# Side-chain replacements in a minibinder against a lysine decarboxylase family protein

The target was a Burkholderiaceae protein of the lysine decarboxylase family, or possibly one domain of it.

Target sequence: MFLQTGANMPLPNKIDKQLRRLIEIQAGPHRNPQPVGIIGPSICDEACRSAAYKVASVLASAGVPIVCGGRGGVMEAACHGAYDMGGMTIGILPEEDRRNANKYVTLALPTGIGEIRNVLIVRGSVCVVAIGGGMGTLSEMALGVKWGKAVFTLYEEFNLPGAQAAESTDQLLGWVIEYLVRESDAKLQ

The site combined a largely nonpolar helical surface with neighbouring loops. Facing it was a three-helix minibinder of 88 residues.

Starting binder sequence: GLEEWKKKIDEMIAENRREAEYEVEEARKKGKSPKEVAEAGLKATDLGLAFAITVINIYIKNPKDAEELIEKFEKGADQIRKEVRAAS

Modelled complex:
């Protein structure tokens, strides 16, 4: 596995070391198959789209699956980034069938329970990455905080207590990668 | 405190309005009937209210404060519903 992944540019050196560690863990016998939740609005600008794509592509290149609501905007951009790296993209859909899944979802799980399915995304995630705003995104962040999950955000302006707001995509990635390595290391001890 | 949360509620109302407006416009672009256009905006409004109540109940421990903030959001949602109907 090389130091430069499917991401557009090299990550800072500290993140490179943690990313290599994560890649090693995910390629070995102690792989964590649980996904990172990537949440965000179905209406997003280019900054959110680009961030979601990069975050998911880096995680997928390290063998980390993603889970999302399977629809458009941030969800689609994240699925796209992970898909381009051959990663697993899990879409938990509000509908009874898969017809509205974005084209980059590799594993679609229709629920038929509507927007309440957001709880399943949060419950199933090892940590939550929120990119952008929206009322659904805020509720998912709040649930993550309530359930003691790590919640990392970017381009989110509400500053909900308990969430950790990044100032850049690179900072967000660094926090997520560091968290995943820590969780994996804790399991080995 | 409560006053900071009142500001957050105002911001959440503004976000809910934007989402309702988006759904109205998307339904119009798809050639939906005026009734269907209104339904799209009203559904977005009601979902936003449900999500706001979730956030309030998670963060606001004092029941009277939570009730006040929910009432504040509900008044905003009522105004959004009027706007959706007028725009449909």
């Amino acid at each position: 596995m090389f130091l430069q992944t499917g991401a557009n540019m090299p990550l800072p050196n500290k993140i490179d070391k943690q990313l290599r560690r994560l890649i090693e863990i995910q390629a070995g016998p102690h792989r964590n198959p649980q996904p990172v939740g990537i949440i965000g609005p179905s209406i997003c600008d280019e900054a959110c789209r680009s961030a979601a794509y990069k975050v998911a592509s880096v995680l997928a290149s390290a063998g980390v699956p993603i889970v999302c609501g399977g629809r458009g905007g941030v969800m689609e951009a994240a699925c796209h980034g992970a898909y381009d790296m051959g990663g697993m993209t899990i879409g938990i859909l509000p509908e009874e069938d898969r017809r509205n899944a974005n084209k980059y979802v590799t594993l679609a799980l229709p629920t038929g329970i509507g927007e309440i399915r957001n709880v399943l995304i949060v419950r199933g995630s090892v940590c939550v990455v929120a990119i952008g705003g929206g009322m659904g995104t805020l509720s998912e962040m709040a649930l993550g905080v309530k359930w003691g999950k790590a919640v990392f955000t970017l381009y989110e302006e509400f500053n909900l207590p308990g969430a950790q707001a990044a100032e850049s995509t690179d900072q967000l990635l660094g926090w997520v990668i560091e968290y995943l390595v820590r969780e994996s290391d804790a399991k080995l001890q | 405190g409560l006053e900071e949360w009142k500001k957050k509620i105002d911001e959440m109302i503004a976000e809910n309005r934007r989402e309702a407006e988006y759904e109205v416009e998307e339904a119009r672009k798809k050639g939906k009937s005026p009734k269907e256009v209104a339904e799209a905006g009203l559904k977005a409004t009601d979902l936003g209210l449900a999500f706001a109540i979730t956030v309030i109940n998670i963060y606001i421990k004092n029941p009277k404060d939570a009730e006040e903030l929910i009432e504040k959001f509900e008044k905003g949602a009522d105004q959004i519903r009027k706007e959706v109907r007028a725009a449909s």

The target helix running through Met135, Leu138, Ser139, Ala142 and Leu143 lay mainly against binder helix 2, while the target loop carrying Phe158, Leu160 and Pro161 lay mainly against helix 1. Each step made one replacement in the running best and was compared with it. All structures and effects on binding were computed, not measured.

## Step 1: Val55Glu

Val55Glu, in helix 2, made a far poorer predicted binder than the starting design. The valine had rested against the target's Leu138 and Ser139, whereas the glutamate variant could not be placed reliably on the target. Burying a longer, charged side chain beside a leucine was probably too costly.

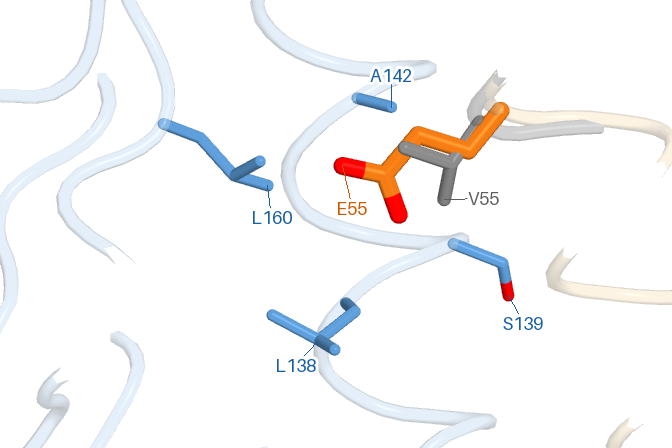
Val55Glu overlaid on the earlier design's pose, with the old side chain in gray, the new one in orange, and target Leu138, Ser139, Ala142 and Leu160 in blue. These views use one predicted model apiece and draw its polar contacts as dashes; a bond that most other predictions lack is treated as absent in the text.

## Step 2: Phe51Leu

With Phe51Leu, also in helix 2, the design came out behind in the prediction. The ring had spanned target Glu115, Met135, Gly136 and Ser139, but leucine reached only Met135 and Ser139. Both side chains are hydrophobic, which suggests that the breadth of the ring mattered. Phenylalanine stayed.

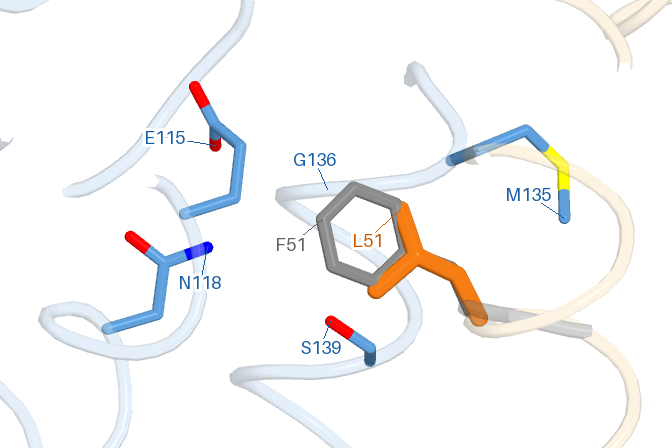
Phe51Leu with target Glu115, Asn118, Met135, Gly136 and Ser139.

## Step 3: Leu47Asp

Leu47Asp brought a predicted gain and became the running best. This helix 2 leucine had leaned on the target's Glu115, which aspartate only grazed, and farther along the helix the binder's Thr54 gained contact with target Leu143. A small shift in seating may have helped, but the contacts do not explain why an acid was favored near another acid.

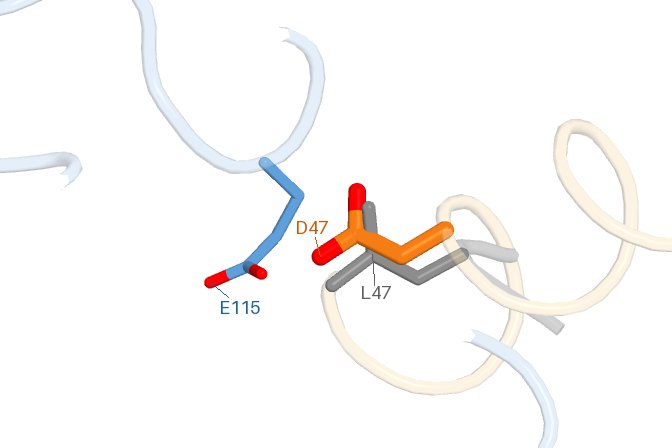
Leu47Asp beside target Glu115.

## Step 4: Val55Asn

Val55Asn ranked far worse than the running best and was dropped. Valine's fit against target Leu138 and Ser139 gave way to an uncertain binding arrangement. Asparagine is neutral, so charge alone could not account for both losses at this position. More likely, polar groups shed water here without finding compensating hydrogen bonds.

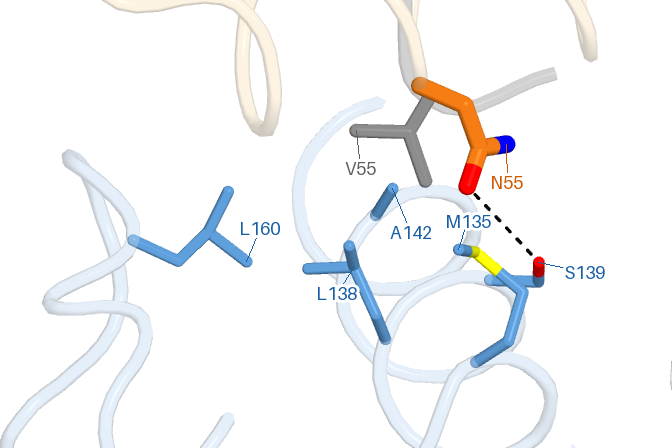
Val55Asn among target Met135, Leu138, Ser139, Ala142 and Leu160.

## Step 5: Tyr59Ser

The replacement Tyr59Ser, near the end of helix 2, caused a large predicted loss. Tyrosine had covered target Ala142, Leu160 and Pro161 and made a hydrogen bond to the Pro161 backbone. With serine, no dependable model of the complex emerged. Serine also has a hydroxyl, but was presumably too short to bridge the target's helix and loop.

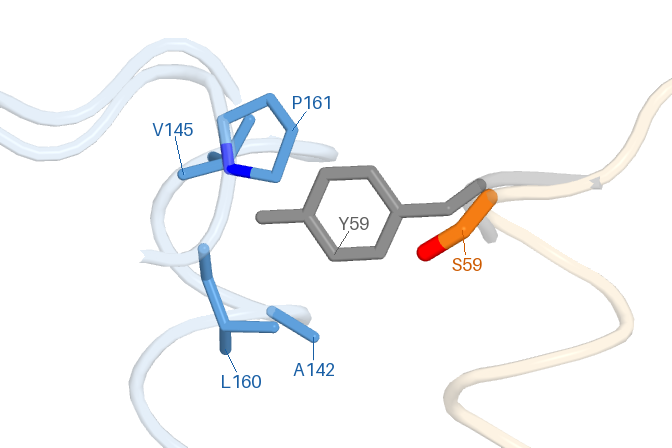
Tyr59Ser overlaid on the earlier design's pose, with target Ala142, Val145, Leu160 and Pro161.

## Step 6: Val55Phe

The Val55Phe variant was expected to be a much weaker binder. Its ring met the target's Leu160 instead of valine's partners, Leu138 and Ser139. Hydrophobicity was apparently not enough: the space between the helices seemed to suit a compact side chain, and valine was kept.

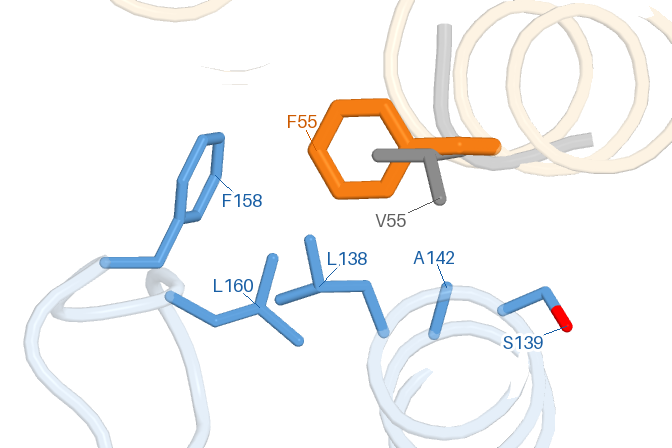
Val55Phe with target Leu138, Ser139, Ala142, Phe158 and Leu160.

## Step 7: Tyr59Met

Tyr59Met came out far behind in the prediction. Methionine still touched target Leu160 but lost Ala142, Pro161 and the backbone hydrogen bond. Elsewhere, binder Trp5 and Lys8 settled against target Phe158 as Glu11 left it, and binder Thr54 lost target Leu143. A flexible chain apparently could not stand in for tyrosine, though this step did not separate the roles of ring and hydroxyl.

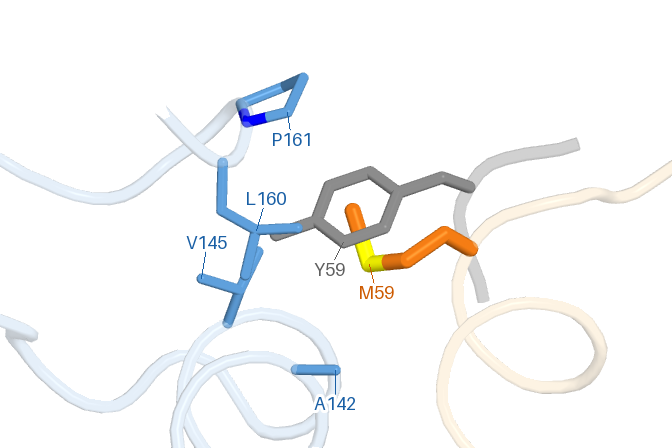
Tyr59Met near target Ala142, Val145, Leu160 and Pro161.

## Step 8: Gly48Tyr

A large predicted loss followed Gly48Tyr in helix 2. Glycine had only brushed the target's Met135, and with tyrosine the binder's placement became unreliable. A glycine with little contact can still matter by leaving room, and a bulky ring here probably obstructed the close approach of the two proteins.

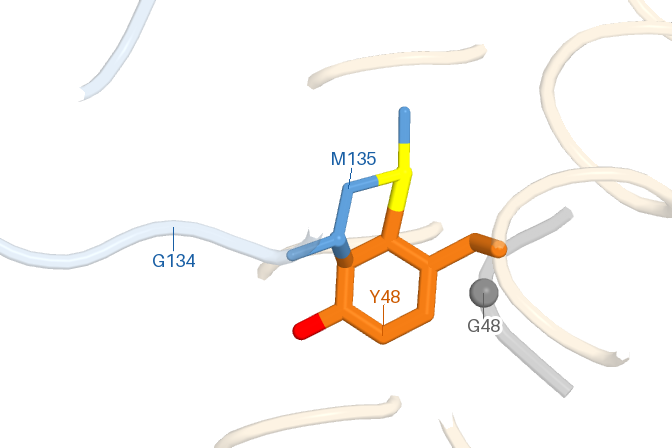
Gly48Tyr beside target Gly134 and Met135.

## Step 9: Met12Tyr

Met12Tyr, in helix 1, left predicted binding essentially unchanged. Tyrosine preserved methionine's contacts with target Met135 and Phe158 and added Leu138. The position seemed to accept either large side chain, but the added contact brought no clear benefit, so methionine remained.

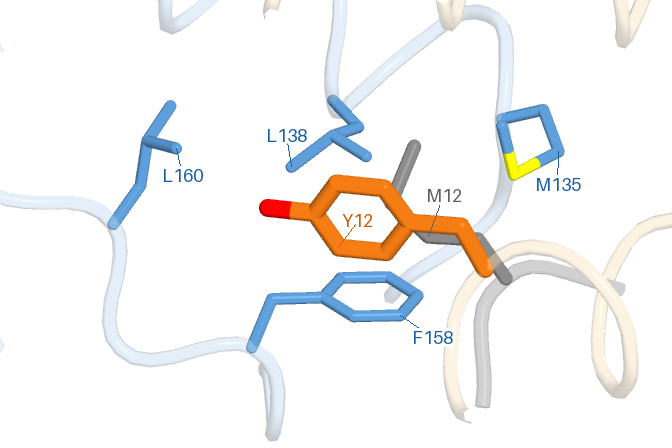
Met12Tyr among target Met135, Leu138, Phe158 and Leu160.

## Step 10: Ile58Met

Ile58Met, in helix 2, gave a far poorer predicted binder. Both residues lay against target Ala142, Leu143 and Lys146, so the contacts alone do not explain the result. Isoleucine's stiffer, branched shape may have fitted more snugly, while methionine has more freedom to lose on binding.

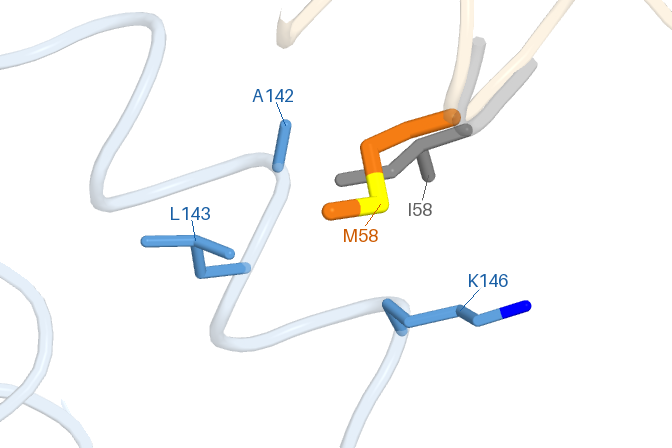
Ile58Met with target Ala142, Leu143 and Lys146.

## Step 11: Trp5Tyr

Trp5Tyr, near the start of helix 1, ranked far worse. In the running best, tryptophan rested on the target's Leu160, but the tyrosine variant had no well-defined position on the target. The larger indole ring may have been needed to cover this leucine or to support the binder's own helices.

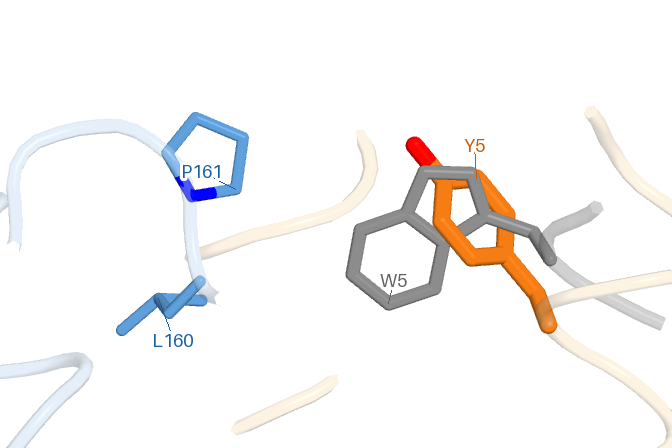
Trp5Tyr next to target Leu160 and Pro161.

## Step 12: Ala50Phe

With Ala50Phe, in helix 2, the design came out ahead in the prediction. Alanine had made no consistent contact with the target, whereas phenylalanine reached its Ile116. The ring probably helped by burying nonpolar surface that a methyl group could not reach. The running best now carried Leu47Asp/Ala50Phe.

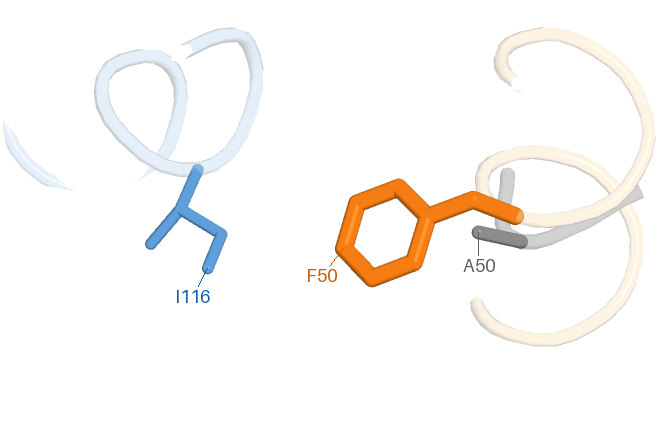
Ala50Phe beside target Ile116.

## Step 13: Tyr22Phe

Tyr22Phe, in helix 1, ranked about level with the running best and was not adopted. Either ring lay against the target's Ile43, and in the variant binder Glu15 also met target Phe158. The tyrosine hydroxyl appeared to contribute little here.

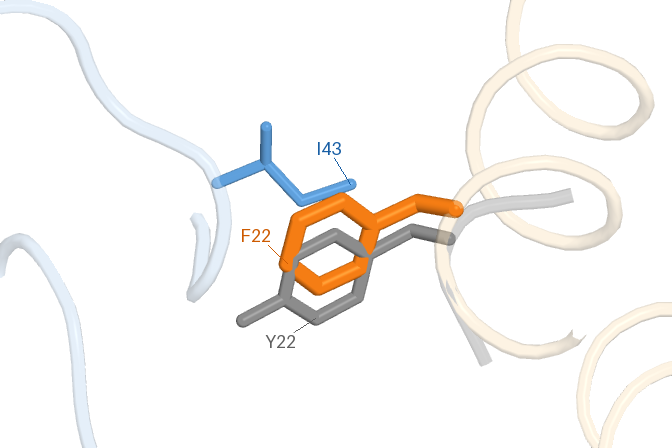
Tyr22Phe next to target Ile43.

## Step 14: Asn16Leu

The replacement Asn16Leu made no appreciable difference to predicted binding. Leucine turned this helix 1 position's glancing contact with target Met135 into a fuller one. Other binder residues already surrounded that methionine, perhaps leaving little to gain, and asparagine was retained.

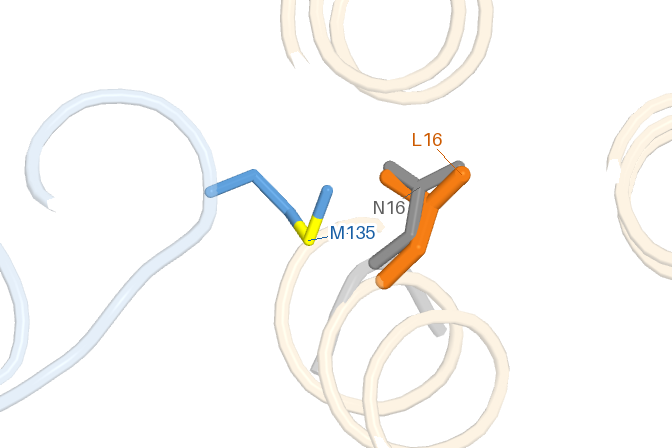
Asn16Leu with target Met135.

## Step 15: Glu25Lys

Glu25Lys was neutral in the prediction and was not carried forward. Neither side chain at this helix 1 position engaged the target consistently, which probably explains why even a charge reversal was tolerated.

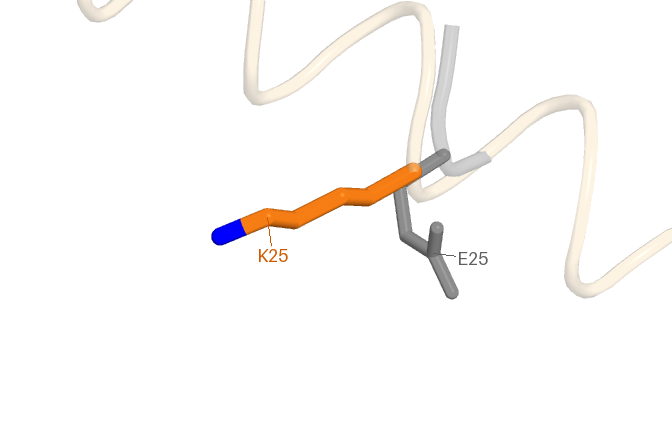
Glu25Lys, with no target residue near enough to be drawn.

## Step 16: Phe73Met

The Phe73Met variant was expected to bind about as well as the running best. Phenylalanine had reached from helix 3 to the target's Met135, and its replacement made no lasting target contact. That interaction therefore seemed dispensable, although phenylalanine stayed in the design.

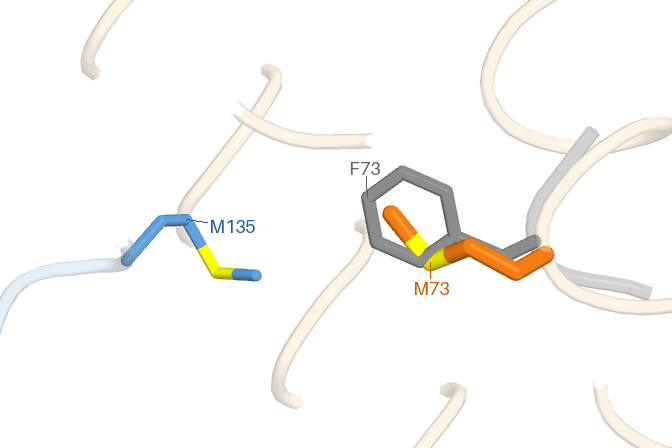
Phe73Met with target Met135.

## Step 17: Glu15Ile

Glu15Ile, in helix 1, made a better predicted binder and was kept. Isoleucine maintained glutamate's contacts with target Gly134 and Met135 and added Glu157. Meanwhile, binder Lys8 lost its hydrogen bond to the backbone of target Phe158, and binder Glu19 lost its packing against Met135. The gain may reflect better nonpolar cover, the removal of a negative charge near Glu157, or both.

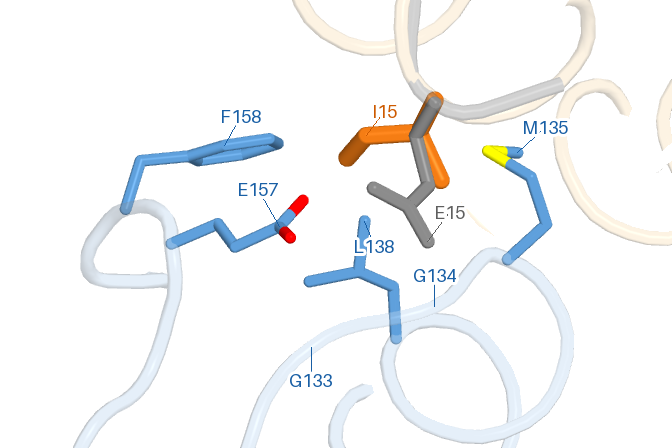
Glu15Ile among target Gly133, Gly134, Met135, Leu138, Glu157 and Phe158.

## The resulting design

The overall best was Glu15Ile/Leu47Asp/Ala50Phe. It ranked far better than the start, and its interface was predicted with confidence.

Final binder sequence: GLEEWKKKIDEMIAINRREAEYEVEEARKKGKSPKEVAEAGLKATDDGLFFAITVINIYIKNPKDAEELIEKFEKGADQIRKEVRAAS

In this model, binder Arg18 formed a salt bridge with target Glu157. Binder Lys8, Glu19 and Tyr59 made hydrogen bonds to the target backbone at Asn159, Met135 and Pro161, respectively.

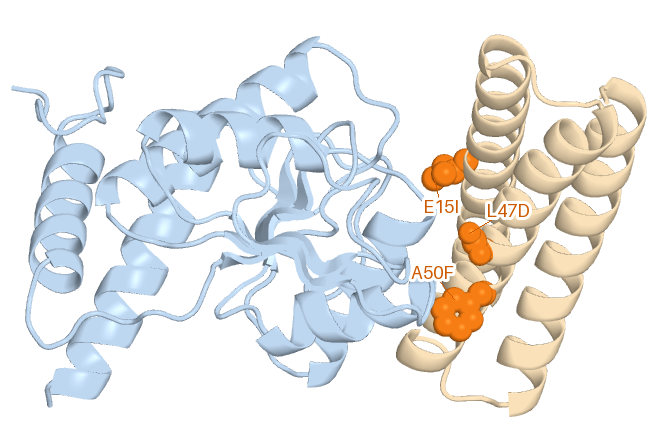
The whole final complex, with the target in pale blue, the binder in pale orange, and the side chains changed by Glu15Ile/Leu47Asp/Ala50Phe as orange spheres.

## What this target wants from a binder

The predictions favored a closely fitted, nonpolar face on binder helix 2. It had a broad aromatic ring at position 51 over target Met135 and Gly136, a compact valine at 55 against Leu138 and Ser139, and a branched isoleucine at 58 against Ala142 and Leu143. Tyrosine at 59 and tryptophan at 5 covered the target loop around Leu160.

Around this core, the predictions rewarded phenylalanine at 50, reaching target Ile116, and isoleucine at 15, near target Met135 and Glu157. They also preferred aspartate to leucine at 47, for unclear reasons given the like charge on target Glu115. Binder positions 12, 16, 22, 25 and 73 each tolerated the one replacement tried.

The changes to avoid, according to the predictions, were polarity or bulk at 55, a large residue in place of Gly48, smaller side chains at 5, 51 or 59, and flexible methionine at 58. At the centre of this site, shape appeared to matter as much as hydrophobicity.